# Side chains at the interface of a minibinder and MhqD

The target is the hydrolase MhqD from Thermoflexus: MALTVHIRRSDEGPLEGKAPAALLLHGWGGDERSMAIFETAFGPGWWLVRPRAPYPLPQGGYAWYPLVDGKPDPAALSRSLTQLIALLDELPQRFPIDPRRWLLVGFSQGGAMAARLALQAPERIAGLAVFSGFLPESPSPFRSPPLSGLPVFVAHGLDDPLVPVEHARQLCRQFQLSGAETTCVEYAGGHKTGVEAWRAFKAWLSRLTRSRP

The starting design is a minibinder of 74 residues: MRELYEASGGDLDKQRELLGEYVIEEEGLSEEEEEEFRKEMDEGDDLEELFVVMSDYWSDPEDKEEASEINREA

Structure prediction before any mutation:
Amino acid sequence: MALTVHIRRSDEGPLEGKAPAALLLHGWGGDERSMAIFETAFGPGWWLVRPRAPYPLPQGGYAWYPLVDGKPDPAALSRSLTQLIALLDELPQRFPIDPRRWLLVGFSQGGAMAARLALQAPERIAGLAVFSGFLPESPSPFRSPPLSGLPVFVAHGLDDPLVPVEHARQLCRQFQLSGAETTCVEYAGGHKTGVEAWRAFKAWLSRLTRSRP
Amino acid sequence: MRELYEASGGDLDKQRELLGEYVIEEEGLSEEEEEEFRKEMDEGDDLEELFVVMSDYWSDPEDKEEASEINREA
């Protein structure tokens, strides 16, 4: 089943050829509207894509994978990754999106999914931004080519009670060791985006867009 | 919340006051949450940053989407 997706251009100007796209992944209990404020970081020339996670939660909202005994359901995680990879391939066939220039942006569980996508499908990815995220535990190891040169942004609150900051440090180390160009920001705060992280993200995004052909 | 944005007249201090009070009342913030929220709102230097702060507190995803729409218009 295809994911529910919100898609728009960042601006209404003329469209010349293919443009990059940002995939904005919400956290546990959110939906496709949850990442809407992140769209404000993008200047002209972007496709902005907000999918809804496929697993409804009893209390409302959606998840990329449910938990079984406190751990990710491995079949659900694998299925969500497959659906997201399919989305990265299918949308460029329907919209003038460059299939090799996806920017993945995720918060919390959405950040974990974004990180997994970057490792699993690096040929499609031109950047990764993870807010308050982690690498999800997976029973299936994966192999990917080195990520040399991939811009990666990680932001995390030092006092995050839900996702300890060590998870962000592990993420940063993992991507650095794989050859990514990491920007890793820690700030005073909890499980939130925050102004400091936002400013750093916009600066990072600005540098990313200036260096792209 | 659009009515409060319009009442602010584009004045950032009014935006901080009116929109901030909306969040405090609608989300029912505790005294501790309110103190932290106000501190975070004081850090914001423009409407976009104020909405980023507020977005972390909204339980209704419609408020988050409306904020994005307002930012595009501003």
């Amino acid at each position: 089943m295809a994911l529910t997706v919100h898609i728009r251009r960042s601006d209404e100007g003329p469209l010349e050829g293919k443009a990059p796209a940002a995939l904005l992944l919400h956290g546990w209990g959110g939906d496709e509207r949850s990442m809407a404020i992140f769209e404000t970081a993008f200047g002209p020339g972007w496709w902005l894509v907000r999918p809804r996670a496929p697993y409804p939660l009893p209390q409302g909202g959606y998840a990329w994978y449910p938990l079984v005994d406190g751990k990710p359901d491995p079949a659900a995680l694998s299925r969500s990754l497959t659906q997201l990879i399919a989305l990265l391939d299918e949308l460029p066939q329907r919209f003038p999106i460059d299939p090799r220039r996806w920017l993945l942006v995720g918060f919390s569980q959405g950040g974990a999914m974004a990180a997994r996508l970057a490792l699993q499908a690096p040929e499609r990815i031109a950047g990764l931004a993870v807010f308050s995220g982690f690498l999800p535990e997976s029973p299936s190891p994966f192999r990917s080519p080195p990520l040399s040169g991939l811009p990666v942004f990680v932001a995390h609150g030092l006092d995050d009670p839900l996702v300890p900051v060590e998870h962000a440090r592990q993420l940063c180390r993992q991507f650095q060791l794989s050859g990514a160009e990491t920007t890793c920001v820690e700030y005073a705060g909890g499980h939130k985006t925050g102004v400091e992280a936002w400013r750093a993200f916009k600066a990072w995004l600005s540098r990313l867009t200036r260096s792209r052909p | 919340m659009r009515e409060l944005y319009e009442a602010s007249g584009g004045d950032l201090d009014k935006q901080r006051e009116l929109l901030g009070e909306y969040v405090i009342e609608e989300e029912g913030l505790s005294e501790e949450e309110e103190e932290e929220f106000r501190k975070e709102m004081d850090e914001g230097d423009d409407l976009e940053e104020l909405f980023v702060v507020m977005s972390d507190y909204w339980s209704d995803p419609e408020d988050k989407e409306e904020a994005s729409e307002i930012n595009r218009e501003a």

The site on the target includes a helical stretch from Ser34 to Thr40, with Arg8, Asp31, Arg33 and Arg50 nearby. It also takes in a loop from Lys192 to Gly194 and the following helix, which carries Val195, Trp198, Arg199 and Lys202. The binder's helix 5 lies along the first region, helix 4 spans both, and helix 3 reaches the second.

Structures and outcomes here are computed, not measured: each change in binding reflects how a structure prediction model rates that variant's interface. Every trial makes one swap in the parent, meaning the best design so far.

## Helices 4 and 5 against the target's helices

Problem: What does p.Ala67Leu, a larger nonpolar side chain in the binder's helix 5, do to the design?

Solution: The variant ranks about level with the parent and is not kept. Alanine only grazes the target's Ile37, and leucine does no more, so the added bulk finds little use. Elsewhere, the binder's Asp56 gains a hydrogen bond to the target's Thr193, with no evident benefit.

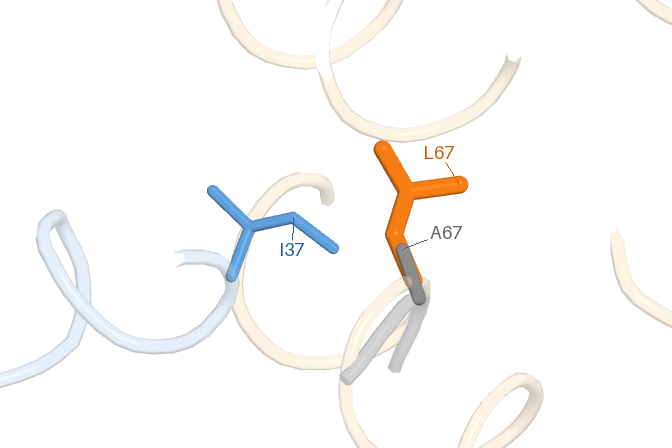
The swap p.Ala67Leu beside the target's Ile37, with the old side chain in gray, the new one in orange and target residues in blue. Dashes in these pictures mark polar contacts in a single prediction; the text follows the consensus of the predictions, so the two can differ.

Problem: How does p.Glu49Val, which removes a charge from helix 4, fare?

Solution: The predicted effect is strongly negative. Glutamate lies against the target's Val195 and Arg199 and forms a salt bridge with that arginine. With valine, no reliable binding arrangement emerges. A short, uncharged side chain cannot make the bridge, which may explain the drop.

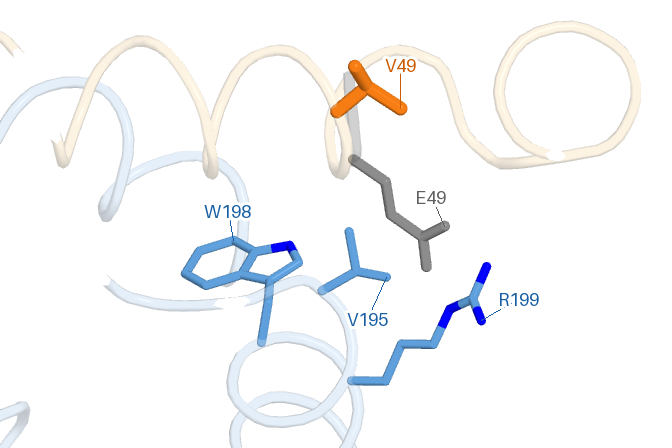
The swap p.Glu49Val with the target's Val195, Trp198 and Arg199.

Problem: What follows when p.Ser68Ala takes a hydroxyl group off helix 5?

Solution: This variant comes out ahead in the prediction and becomes the parent. Serine touches the target's Ala36 and hydrogen bonds to its backbone, while alanine keeps only the packing. The binder's Asp56 again gains its bond to the target's Thr193, though that brought no gain in the first trial. Plausibly a small nonpolar group sits better against Ala36, and alanine also favors a helix more than serine does.

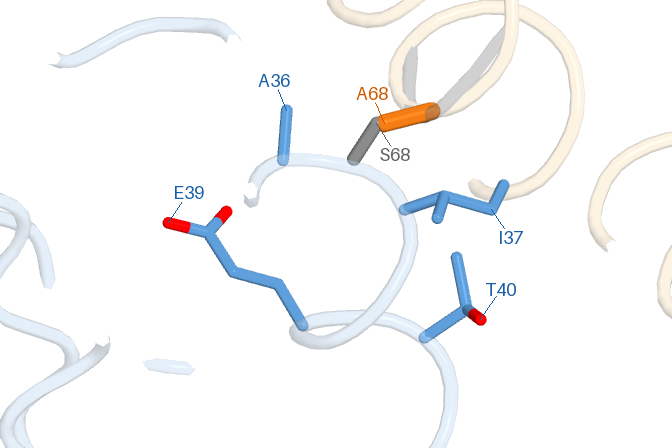
The swap p.Ser68Ala with the target's Ala36, Ile37, Glu39 and Thr40.

## Helix 4 and the start of helix 5

Problem: Where does p.Val53Trp, a large aromatic swap in helix 4, rank?

Solution: It ranks far lower than the parent. Valine merely brushes the target's Val195, yet the tryptophan variant has no dependable placement on the target. Losing so faint a contact hardly explains this, so the ring may crowd the interface or the binder's own fold.

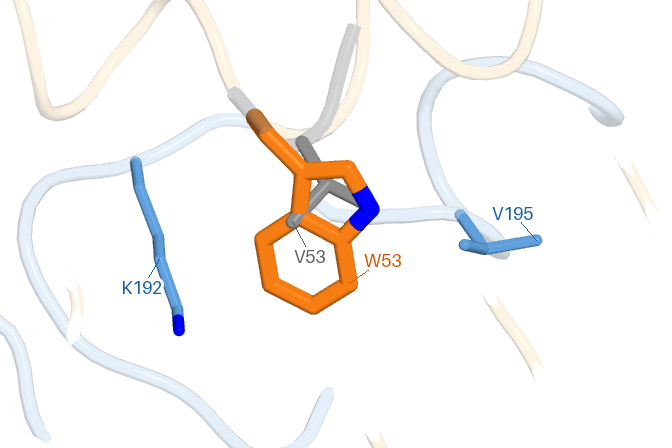
The swap p.Val53Trp near the target's Lys192 and Val195.

Problem: What is the effect of p.Pro61Phe, early in helix 5?

Solution: Predicted affinity is essentially unchanged, and proline stays. Proline rests on the target's Asp31 and Arg33. Phenylalanine keeps these and also reaches the target's Gly30 and Gly61, while the binder's Glu65 loses its packing on the target's Ala36. A wider footprint need not make a better design.

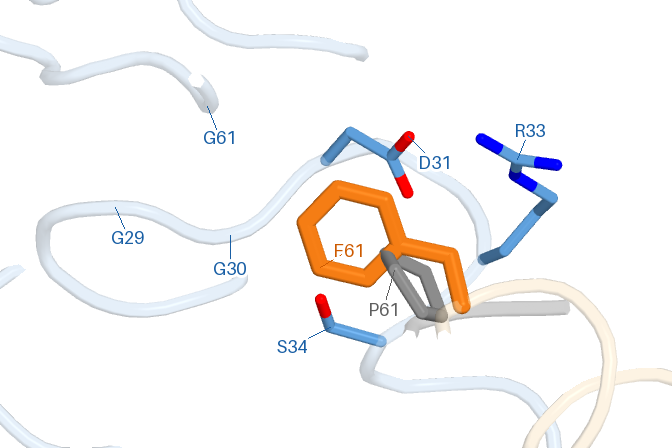
The swap p.Pro61Phe with the target's Gly30, Asp31, Arg33 and Gly61.

Problem: How does p.Asp56Gln, a longer and neutral side chain in helix 4, compare?

Solution: It scores about the same as the parent, which is retained. Aspartate packs against the target's Lys192 and Thr193 and hydrogen bonds to Thr193 and to the backbone of Thr193 and Gly194. Glutamine keeps the packing and the Thr193 backbone bond. The binder's Glu36 and Glu40 also lose their salt bridges to the target's Lys192, and its Val52 leaves Thr193. The contacts do not explain why this costs so little, but those bridges appear dispensable in this variant.

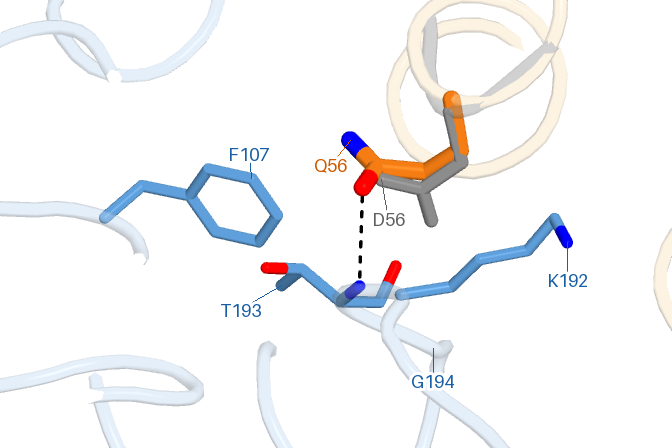
The swap p.Asp56Gln with the target's Lys192, Thr193 and Gly194.

Problem: What happens when p.Val52Tyr puts an aromatic ring in the middle of helix 4?

Solution: The design falls far behind in the prediction. Valine sits against the target's Thr193 and Trp198. Tyrosine also touches the target's Phe38 and Gly194 and hydrogen bonds to Thr193. However, the binder's Phe51 comes off the target's Ile37, and its Asp56 loses the bond to the Gly194 backbone. The ring seems to make its contacts at its neighbors' expense.

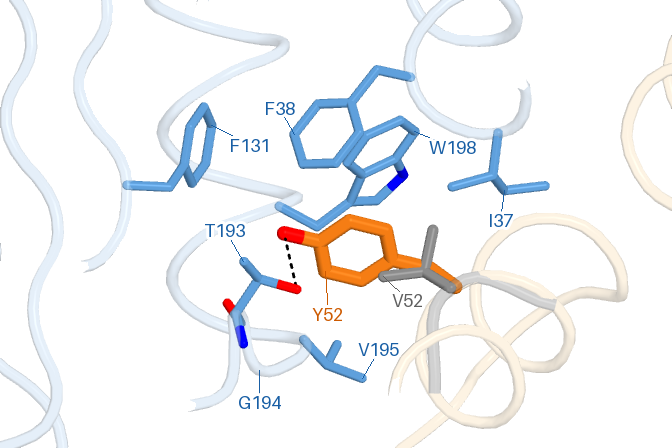
The swap p.Val52Tyr with the target's Phe38, Thr193, Gly194 and Trp198.

Problem: What does p.Glu49Arg, a charge reversal in helix 4, bring?

Solution: Predicted affinity is much lower. Glutamate pairs with the target's Arg199, whereas arginine would set one positive charge beside another, and the model finds no convincing complex. Valine and arginine differ greatly, but both lack the negative charge, which suggests that the salt bridge matters.

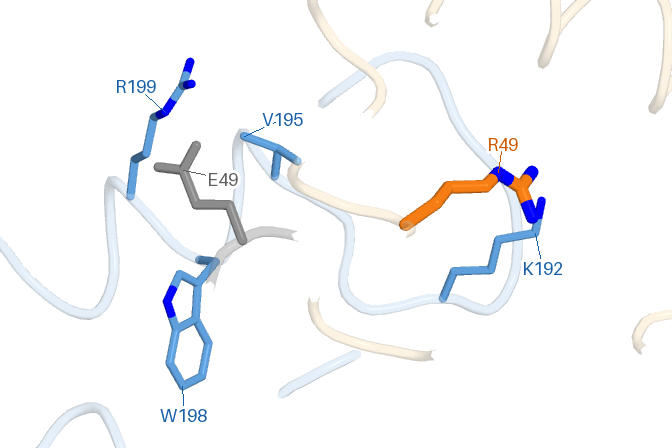
The swap p.Glu49Arg, overlaid on the parent's pose, with the target's Val195, Trp198 and Arg199.

## Helix 5 beside the target's Ala36 and Ile37

Problem: How does an amide fare in helix 5, through p.Ala68Asn?

Solution: The variant scores below the parent. Like alanine, asparagine touches the target's Ala36, and it adds hydrogen bonds to that residue's backbone and to the target's Glu39. Losses appear elsewhere: the binder's Asp56 gives up a bond to the target's Thr193, its Pro61 leaves Asp31, and its Glu65 leaves Ala36. The new bonds apparently do not repay the disturbance.

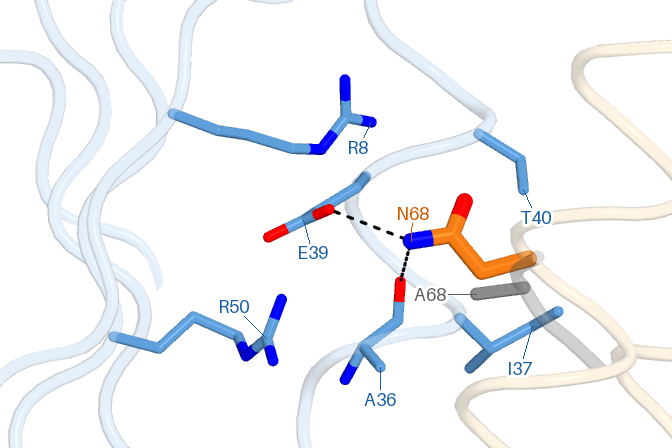
The swap p.Ala68Asn with the target's Ala36, Ile37, Glu39 and Thr40.

Problem: And how does p.Ala68Thr, with a branched hydroxyl side chain, do?

Solution: Its predicted effect is negative. Threonine retains alanine's packing and hydrogen bonds to the backbone of the target's Ala36 and Ile37. Meanwhile the binder's Tyr57 stops packing on the target's Lys192, and its Glu65 again leaves Ala36. Even a modest increase in size may unsettle the helix here.

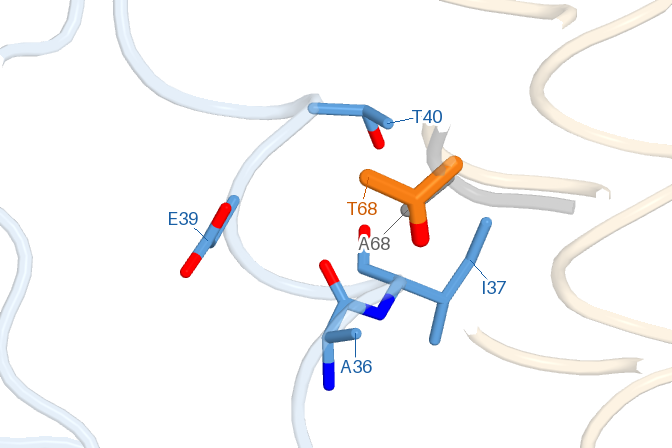
The swap p.Ala68Thr with the target's Ala36, Ile37, Glu39 and Thr40.

Problem: What about p.Ala68Tyr at the same position?

Solution: It too ranks lower, so alanine remains. Tyrosine extends beyond the target's Ala36 to Arg8, Glu39 and Thr40, hydrogen bonding to Arg8. The binder's Arg72 loses its packing on Arg8 and its salt bridge to Glu39, and the binder's Glu65 leaves Ala36 once more. Every alternative tried here is larger than alanine and has a polar group, so either property could be the drawback.

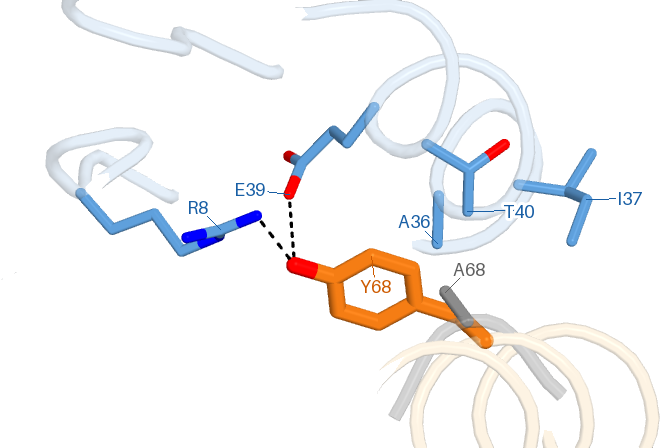
The swap p.Ala68Tyr with the target's Arg8, Ala36, Glu39 and Thr40.

Problem: One residue earlier, what does the polar swap p.Ala67Asn do?

Solution: It scores far below the parent. Alanine's light touch on the target's Ile37 gives way to no stable contact, and the binder shifts. The binder's Val52 now meets Ile37 while its Phe51 does not, its Tyr57 loses a hydrogen bond to the target's Lys192, and its Pro61 leaves Asp31. Since leucine is tolerated here, polarity or asparagine's poor fit in helices is a likelier cause than size.

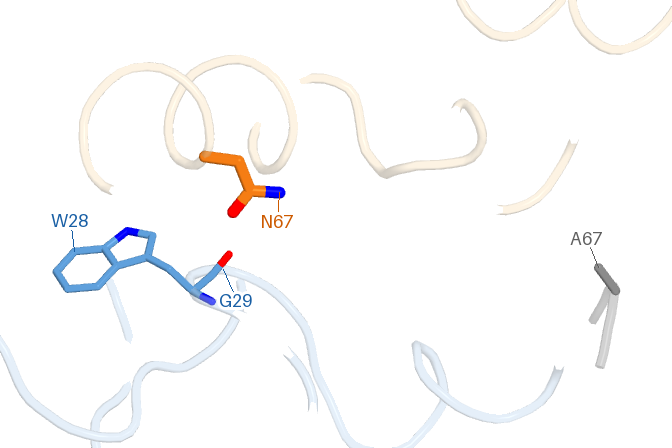
The swap p.Ala67Asn, with the parent overlaid on the variant's pose, near the target's Trp28 and Gly29.

## Across helices 3, 4 and 5

Problem: How does p.Glu43Leu, an acidic-to-nonpolar swap in helix 3, rank?

Solution: The variant ranks much lower. The parent's Glu43 has a backbone hydrogen bond with the target's Arg199, while leucine holds no lasting contact and the binder moves. The binder's Glu40 loses its salt bridge to the target's Lys192, and its Glu48 and Asp56 lose hydrogen bonds to the target's Trp198 and Thr193, respectively. A backbone bond alone does not explain this sensitivity; the negative charge may help orient the binder on this basic surface.

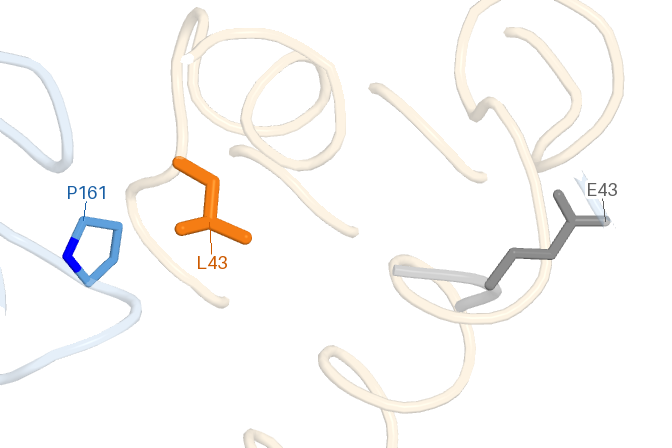
The swap p.Glu43Leu, with the parent overlaid on the variant's pose, near the target's Pro161.

Problem: What comes of p.Glu62Tyr, which trades an acid for a ring in helix 5?

Solution: The predicted effect is neutral, and the parent stands. Both side chains only skim the target's Arg33, so this position probably contributes little.

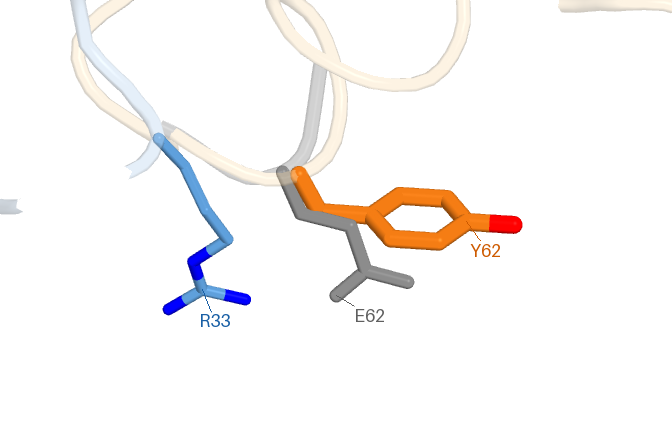
The swap p.Glu62Tyr beside the target's Arg33.

Problem: Back in helix 4, how does the polar swap p.Val52Gln fare?

Solution: Predicted affinity drops sharply. Valine nestles against the target's Thr193 and Trp198, but with glutamine the model cannot place the binder with confidence. Taken with tyrosine, this suggests a spot suited to a compact nonpolar side chain.

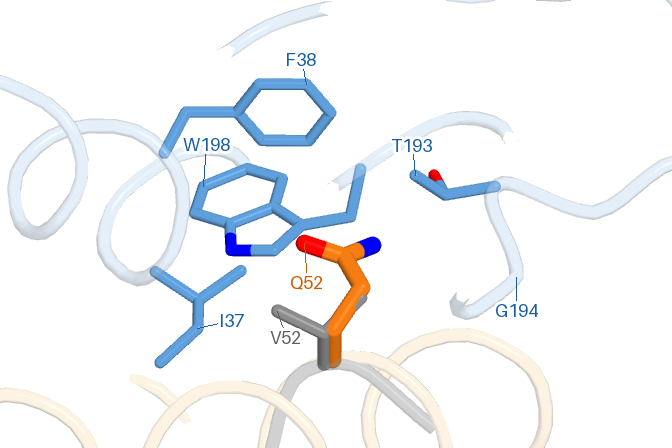
The swap p.Val52Gln, overlaid on the parent's pose, with the target's Phe38, Thr193 and Trp198.

## Helix 5 opposite the target's Thr40

Problem: What does p.Asn71Leu, an amide-to-hydrocarbon swap in helix 5, do?

Solution: The predicted effect is positive, and the variant becomes the parent. Both residues lie against the target's Thr40, and the binder's Glu48 now loses its contact with that threonine. No new partner accounts for the gain. Leucine may better suit the threonine's methyl group, and it favors a helix more than asparagine does.

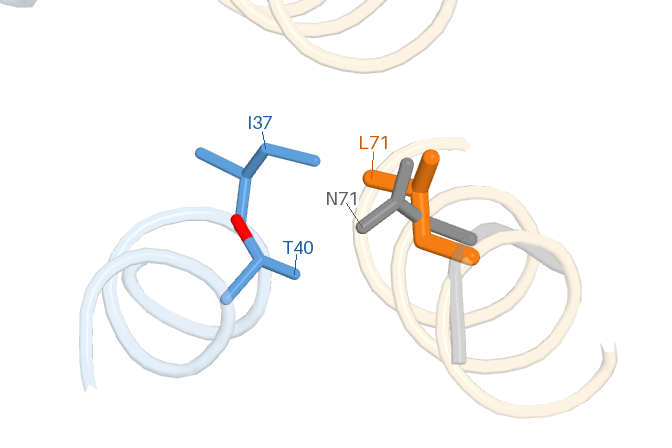
The swap p.Asn71Leu with the target's Ile37 and Thr40.

Problem: How does the shorter side chain of p.Leu71Val compare?

Solution: The two designs rank about equally, so leucine stays. Valine also packs against the target's Thr40, and the binder's Glu48 regains its contact there. Because valine is less favorable in helices yet does as well, nonpolar character seems the better explanation at this position.

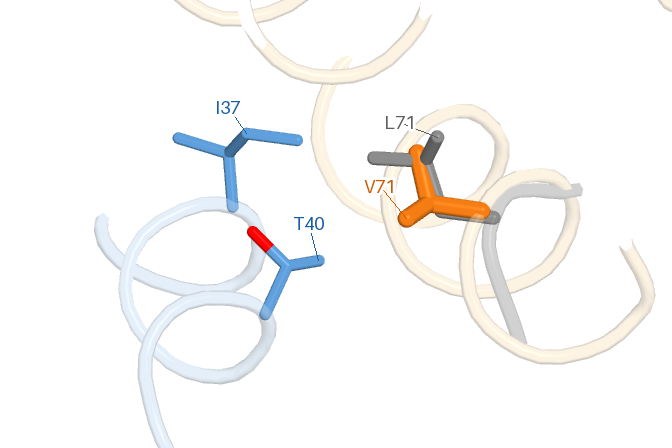
The swap p.Leu71Val with the target's Ile37 and Thr40.

## The whole interface

The best design carries p.Ser68Ala + p.Asn71Leu. It ranks far higher than the starting design, and its interface is predicted with confidence.

Its sequence is: MRELYEASGGDLDKQRELLGEYVIEEEGLSEEEEEEFRKEMDEGDDLEELFVVMSDYWSDPEDKEEAAEILREA

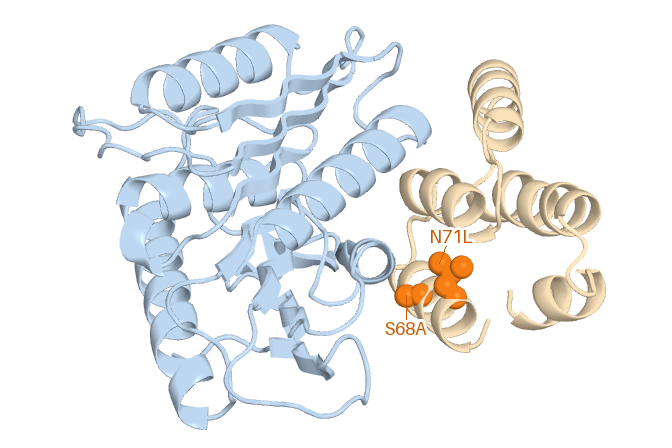
The final complex, with the target in pale blue, the binder in pale orange and the side chains that differ from the start as orange spheres.

Against the target's Arg199 and its surroundings, the predictions favor acidic side chains, with glutamate at binder positions 43 and 49. The binder's Asp45 and Glu48 also form salt bridges, to the target's Arg199 and Lys202 respectively, though neither is varied. Binder position 52 does best with compact, nonpolar valine against the target's Thr193 and Trp198, and position 56 accepts aspartate or glutamine beside the target's loop.

Along helix 5, the predictions favor alanine at 68 against the target's Ala36, leucine or valine at 71 against the target's Thr40, and alanine or leucine at 67. Binder positions 61 and 62 tolerate the aromatic residues tried, without gain.

The predictions argue against removing the negative charge at 43 or 49, placing large rings at 52 or 53, putting an amide at 52 or 67, and using larger polar side chains at 68. On this target, extra hydrogen bonds and contacts bring no predicted gain when they come at the cost of a neighbor's fit.